# Mutating a minibinder against a YqcC-like protein

The target is a YqcC-like domain-containing protein from Paraglaciecola.

Target sequence: MIMTRSHKEVEILILKLEQSLREAMLWSSFAPSVEALQSKLPFALDTMLFEQWLQFVFIPKMTEIVNTQGILPQNMHLLPMAEQCFGAADNQSAHMQVIKQIDLIFAIS

Starting minibinder: QEDESIWWYLFFANDPTMMKLIKQMAALLKELRKILKNGPMDPETKKKVEKLKKEIKEVKEKLEKEKEEIKKFLQ

All structures and binding effects here come from computation rather than measurement.

## 1. Q1L and L10D

Does the Q1L/L10D mutant bind better, worse or the same as the starting design, our first template?

Prediction: About the same. Binder L10 packs against target P73, whereas D10 hydrogen-bonds to the backbone of target N75, perhaps an even trade. Q1 only grazes the target, and L1 makes no lasting contact. The template stays.

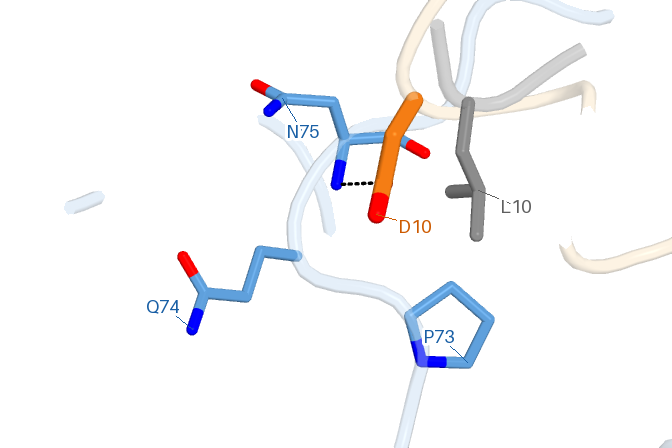
L10D near target P73, Q74 and N75, with the old side chain gray, the new one orange and target residues blue. Only one of the repeated predictions is pictured each time, with dashes for its possible hydrogen bonds; the text follows the consensus of the predictions, so the two can differ.

## 2. A13F and V49I

True or false: A13F with V49I costs the binder some binding?

Prediction: False; binding is retained. Binder position 13 trades target H77 for F43, while position 49 stays off the interface. Binder K67 gains a hydrogen bond to the target's K40 backbone, without evident benefit. Neither mutation is kept.

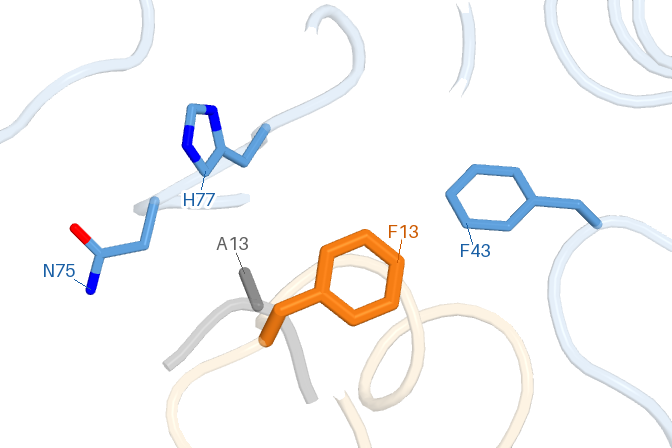
A13F with target F43, N75 and H77.

## 3. W8F and I22H

How do W8F and I22H together affect affinity?

Prediction: Affinity decreases. In the template, W8 hydrogen-bonds to the target's K40 backbone and rests on its P42, while I22 nestles against target P42, F43 and M81. The mutant cannot be placed reliably. Phenylalanine lacks tryptophan's hydrogen-bond donor, and histidine brings polarity to a greasy patch, so either could be responsible.

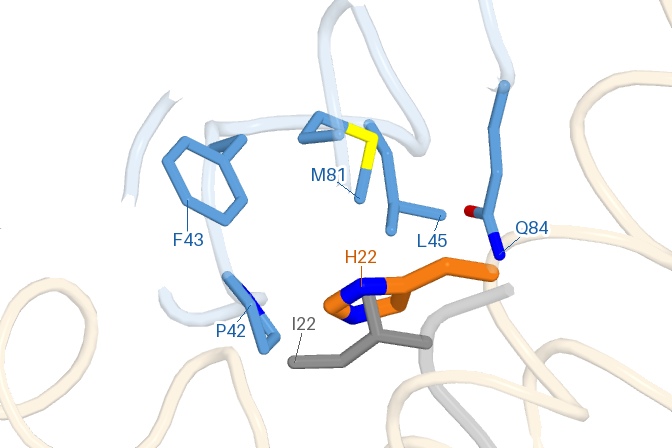
I22H with target P42, F43, L45, M81 and Q84.

## 4. W7Q

Does W7Q leave binding unchanged?

Prediction: Yes, essentially unchanged. Neither side chain at this site in the binder's first helix holds on to the target. Binder K67 again finds the target's K40 backbone, but the template stays.

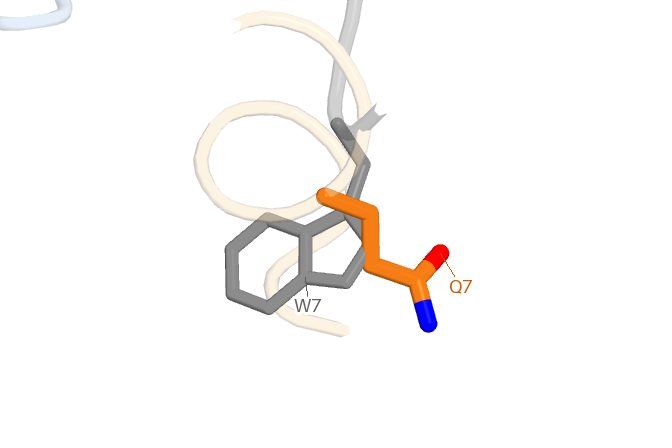
W7Q, with no target residue near enough to draw.

## 5. E64K

Does E64K weaken the interaction?

Prediction: No, it is essentially unaffected. E64, in the binder's third helix, only brushes target K40, and K64 has no stable partner. Binder A26 loses its packing against target Q84, apparently at little cost. E64 stays.

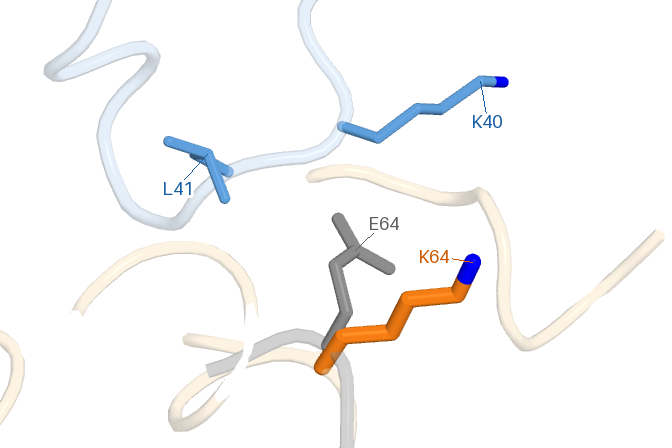
E64K with target K40 and L41.

## 6. A13M

Is the A13M mutant better, worse or the same as the template?

Prediction: About the same. Methionine leans on target H77 just as alanine does, so the extra length seems to add little. It is not adopted.

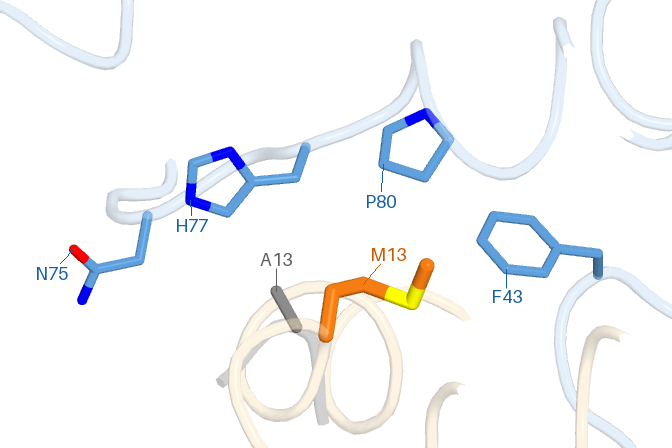
A13M with target F43, N75, H77 and P80.

## 7. I6F

True or false: I6F sacrifices some binding?

Prediction: False; it gains binding. I6, in the binder's first helix, touches target K61, while F6 also reaches F58 and M62 on the same target helix. The larger aromatic ring probably fills this hydrophobic patch better.

Next door, binder S5 picks up packing with target F43 and A44 and a hydrogen bond to W53, though binder A26 lets go of target Q84. This mutant becomes the template.

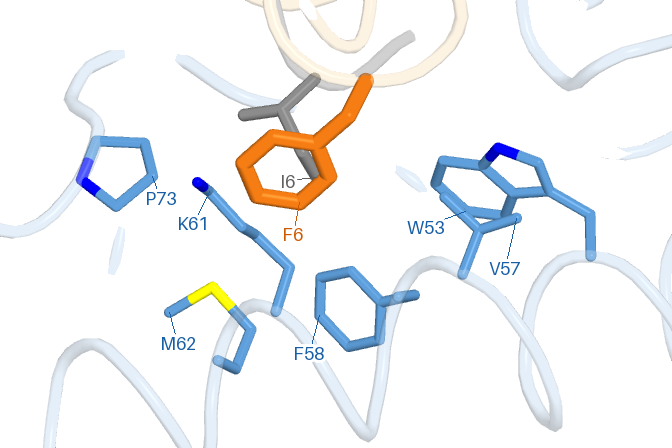
I6F with target W53, V57, F58, K61, M62 and P73.

## 8. K60R

What does K60R do to affinity?

Prediction: Nothing discernible. From the binder's third helix, both residues lie against target L41 and form a salt bridge with target D46. Either long, positive side chain seems to serve, and K60 stays.

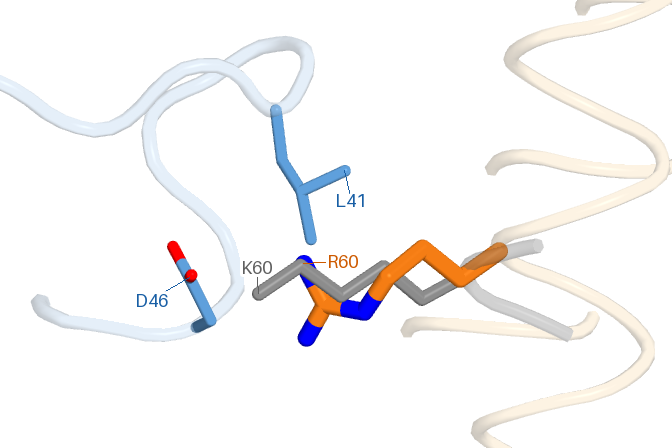
K60R with target L41 and D46.

## 9. L63P

Is binding the same after L63P?

Prediction: No, binding goes down. Binder L63 has no persistent target contact, yet the mutant lacks a reliable bound pose. Proline probably disrupts the third helix and with it the fold that supports the interface.

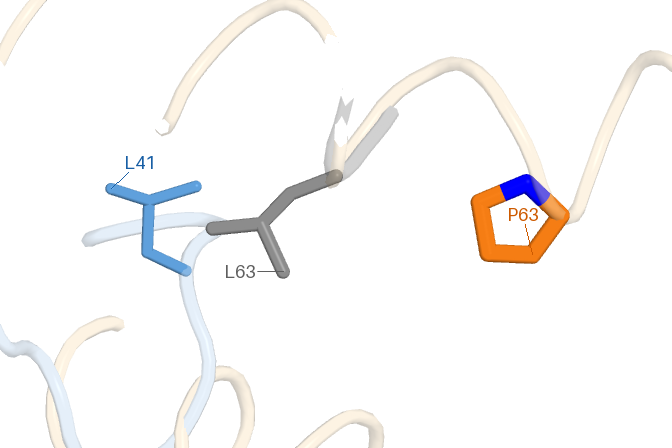
L63P laid onto the earlier design's pose, near target L41.

## 10. L63Q

Does L63Q weaken the interaction?

Prediction: Yes, it does. Q63 skims target L41 and P42, which does not explain the loss. Since helix-friendly glutamine also falls short, leucine's hydrophobic bulk may help hold the binder together. L63 stays.

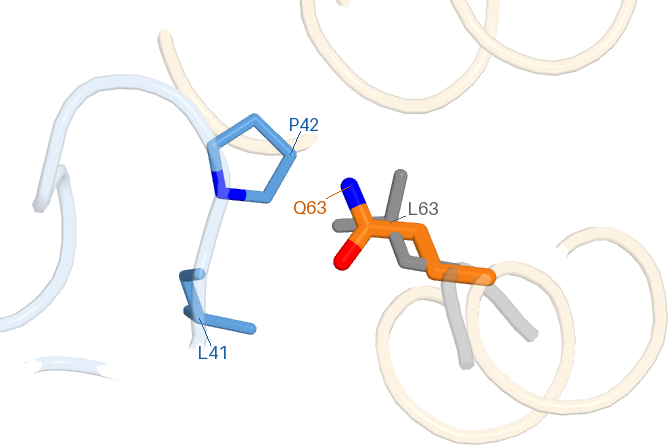
L63Q with target L41 and P42.

## 11. F6P

Does F6P make binding better, worse or no different?

Prediction: Worse. Binder position 6 leaves target F58, K61 and M62 for F43, A44 and W53, and the binder repositions. Its W7 takes over target F58 and M62 and its Y9 reaches target L41, but its S5 loses the contacts gained earlier. Losing the ring and straining the helix may both contribute.

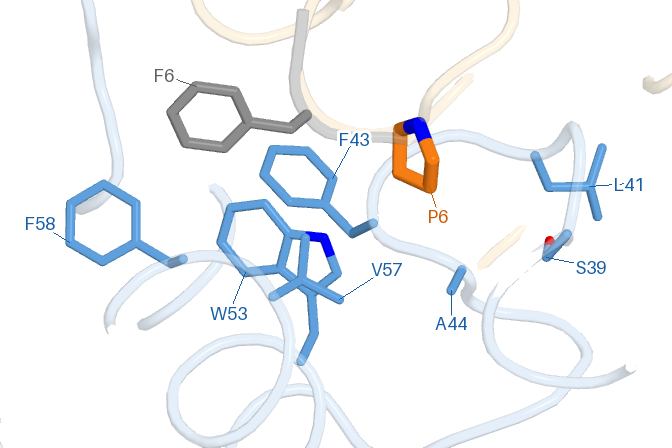
F6P with target S39, L41, F43, A44, W53, V57 and F58.

## 12. Y9K and F11Q

True or false: Y9K with F11Q costs some binding?

Prediction: False; binding improves. Binder Y9 sits against target F43 and M76, whereas K9 lies along target K40 and hydrogen-bonds to the S39 backbone. Binder F11 has no lasting partner, but Q11 bonds to the backbone of target Q74. Flexible polar side chains plausibly suit these loop backbones.

The binder also settles differently: its F6 adds target V57, its W7 meets target I65 and P73, and its S5 contacts disappear. Neither mutation can be credited alone, and both enter the template.

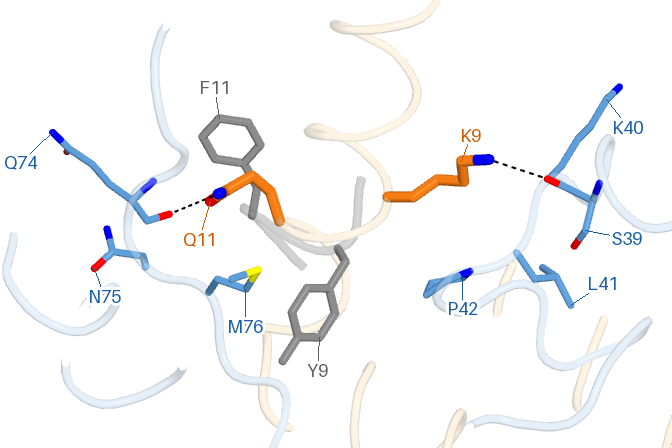
Y9K and F11Q with target S39, K40, L41, P42, Q74, N75 and M76.

## 13. A13F

How does A13F affect affinity in this template?

Prediction: Affinity decreases sharply. Binder A13 now rests on target F43, and F13 reaches target H77 and L78 as well. Binder F12 gains target P42, but binder N14, K23 and M25 lose their holds on the target's N75 backbone, P80 and L41, respectively. The ring tolerated in mutant 2 may wedge the surfaces apart in the shifted pose.

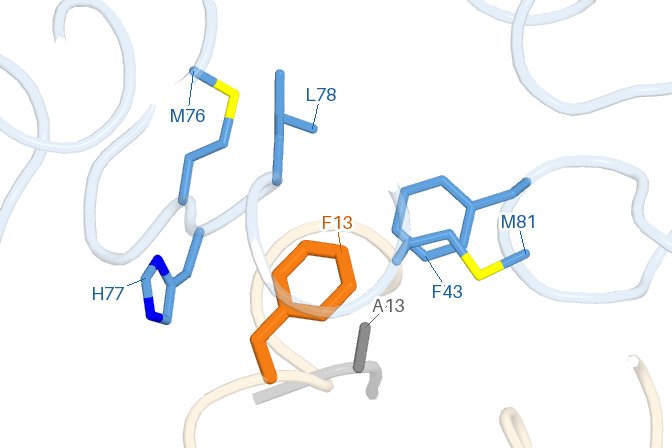
A13F with target F43, M76, H77, L78 and M81.

## 14. K67M

Does K67M leave binding unchanged?

Prediction: No, binding goes up. K67, in the binder's third helix, has no stable contact in this template, while M67 packs against target P42. An uncharged, hydrophobic chain likely suits the proline ring. K67M joins the template.

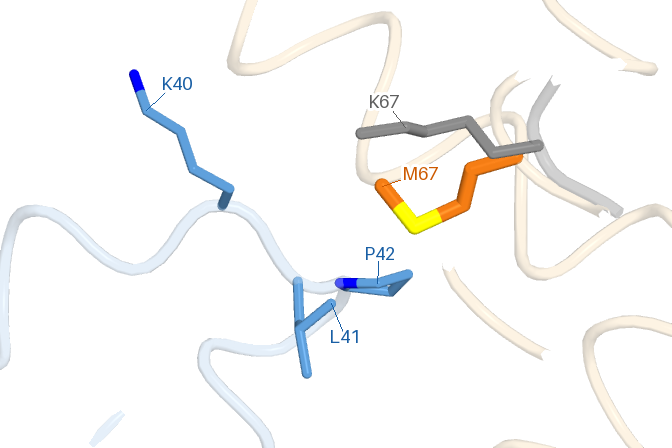
K67M with target K40, L41 and P42.

## 15. A13S and A26T

Do A13S and A26T weaken the interaction?

Prediction: Yes, they weaken it. Binder position 13 leaves target F43 to pack against H77 and hydrogen-bond to its backbone. Position 26, in the second helix, only grazes the target around M81 and Q84 either way. Binder L63 gains target L41, but binder M19 and K23 both lose target P80. That lost packing may outweigh the gains, and either mutation could cause it.

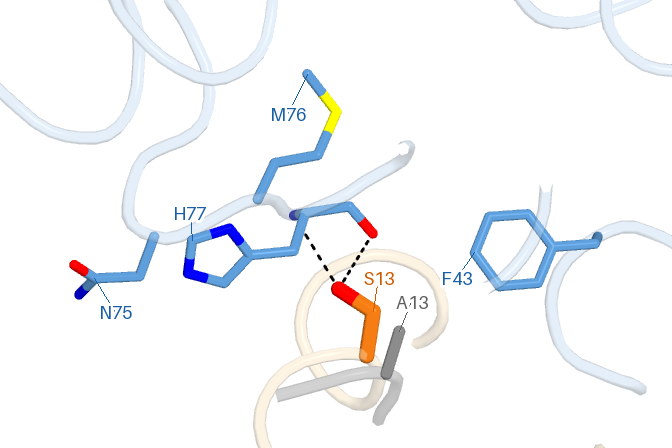
A13S with target F43, N75, M76 and H77.

## 16. E64D

Is the E64D mutant better, worse or the same as the template?

Prediction: About the same. Both acidic side chains merely brush target L41. The salt bridge from binder K60 to target D46 disappears with no clear penalty. E64 stays.

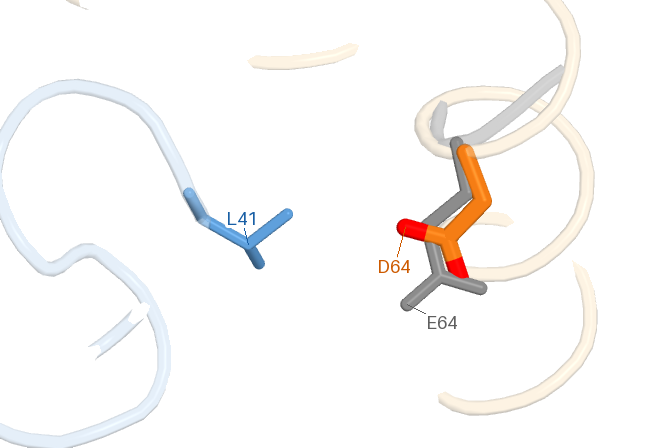
E64D with target L41.

## 17. E2G and W7Q

True or false: E2G with W7Q gives up some binding?

Prediction: False; it gains binding. Binder E2 makes no lasting contact, and G2 just reaches target K61. Binder W7 covers target I65, L72 and P73, of which Q7 keeps only P73. Binder M19 gains target F43, while binder N14 loses the target's N75 backbone and binder K23 loses target P80.

These contacts do not readily explain the gain, and mutant 4 tested W7Q in a different pose, so the credit stays unassigned. Both mutations are kept.

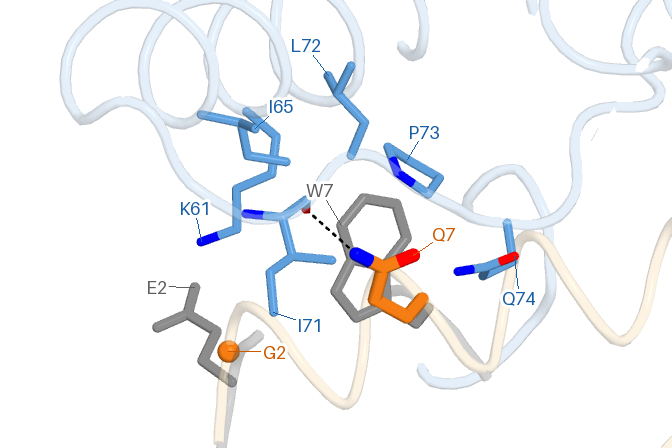
W7Q and E2G with target K61, I65, I71, L72, P73 and Q74.

## What this target wants

The best design is mutant 17, which carries E2G, I6F, W7Q, Y9K, F11Q and K67M. It is predicted to bind far better than the start, with a confidently modelled interface.

Final sequence: QGDESFQWKLQFANDPTMMKLIKQMAALLKELRKILKNGPMDPETKKKVEKLKKEIKEVKEKLEKEMEEIKKFLQ

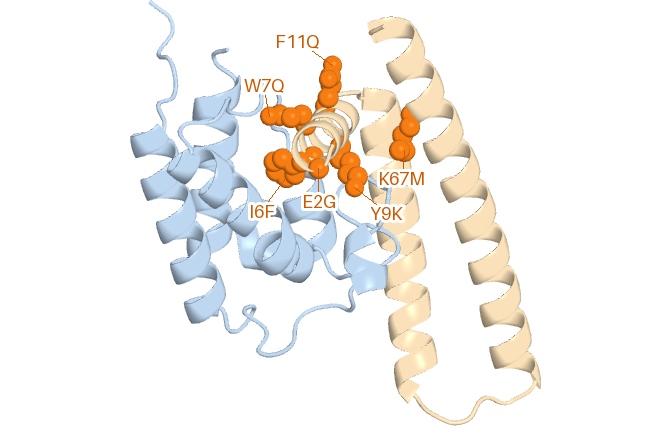
The final complex, with the target pale blue, the binder pale orange and side chains that differ from the start as orange spheres.

The predictions favor phenylalanine at binder position 6, against target F58, K61 and M62, and methionine at 67, which meets target P42 when introduced, although that contact is not evident in the final model. Polar K9 and Q11 are favored as a pair, as are G2 and Q7.

Hydrophobic side chains carry much of the remaining modelled interface: binder L10 lies on target W53, P73 and M76, while binder M19, I22, M25 and L29 cover the target's L41 to L45 loop and its P80 and M81. Salt bridges join binder D3 to target K61 and binder K60 to target D46, though the latter appears dispensable.

In the later pose, the predictions favor keeping alanine at binder position 13 and strongly disfavor phenylalanine there. They also argue against proline at 6, proline or glutamine at 63, and the pairs W8F/I22H and A13S/A26T.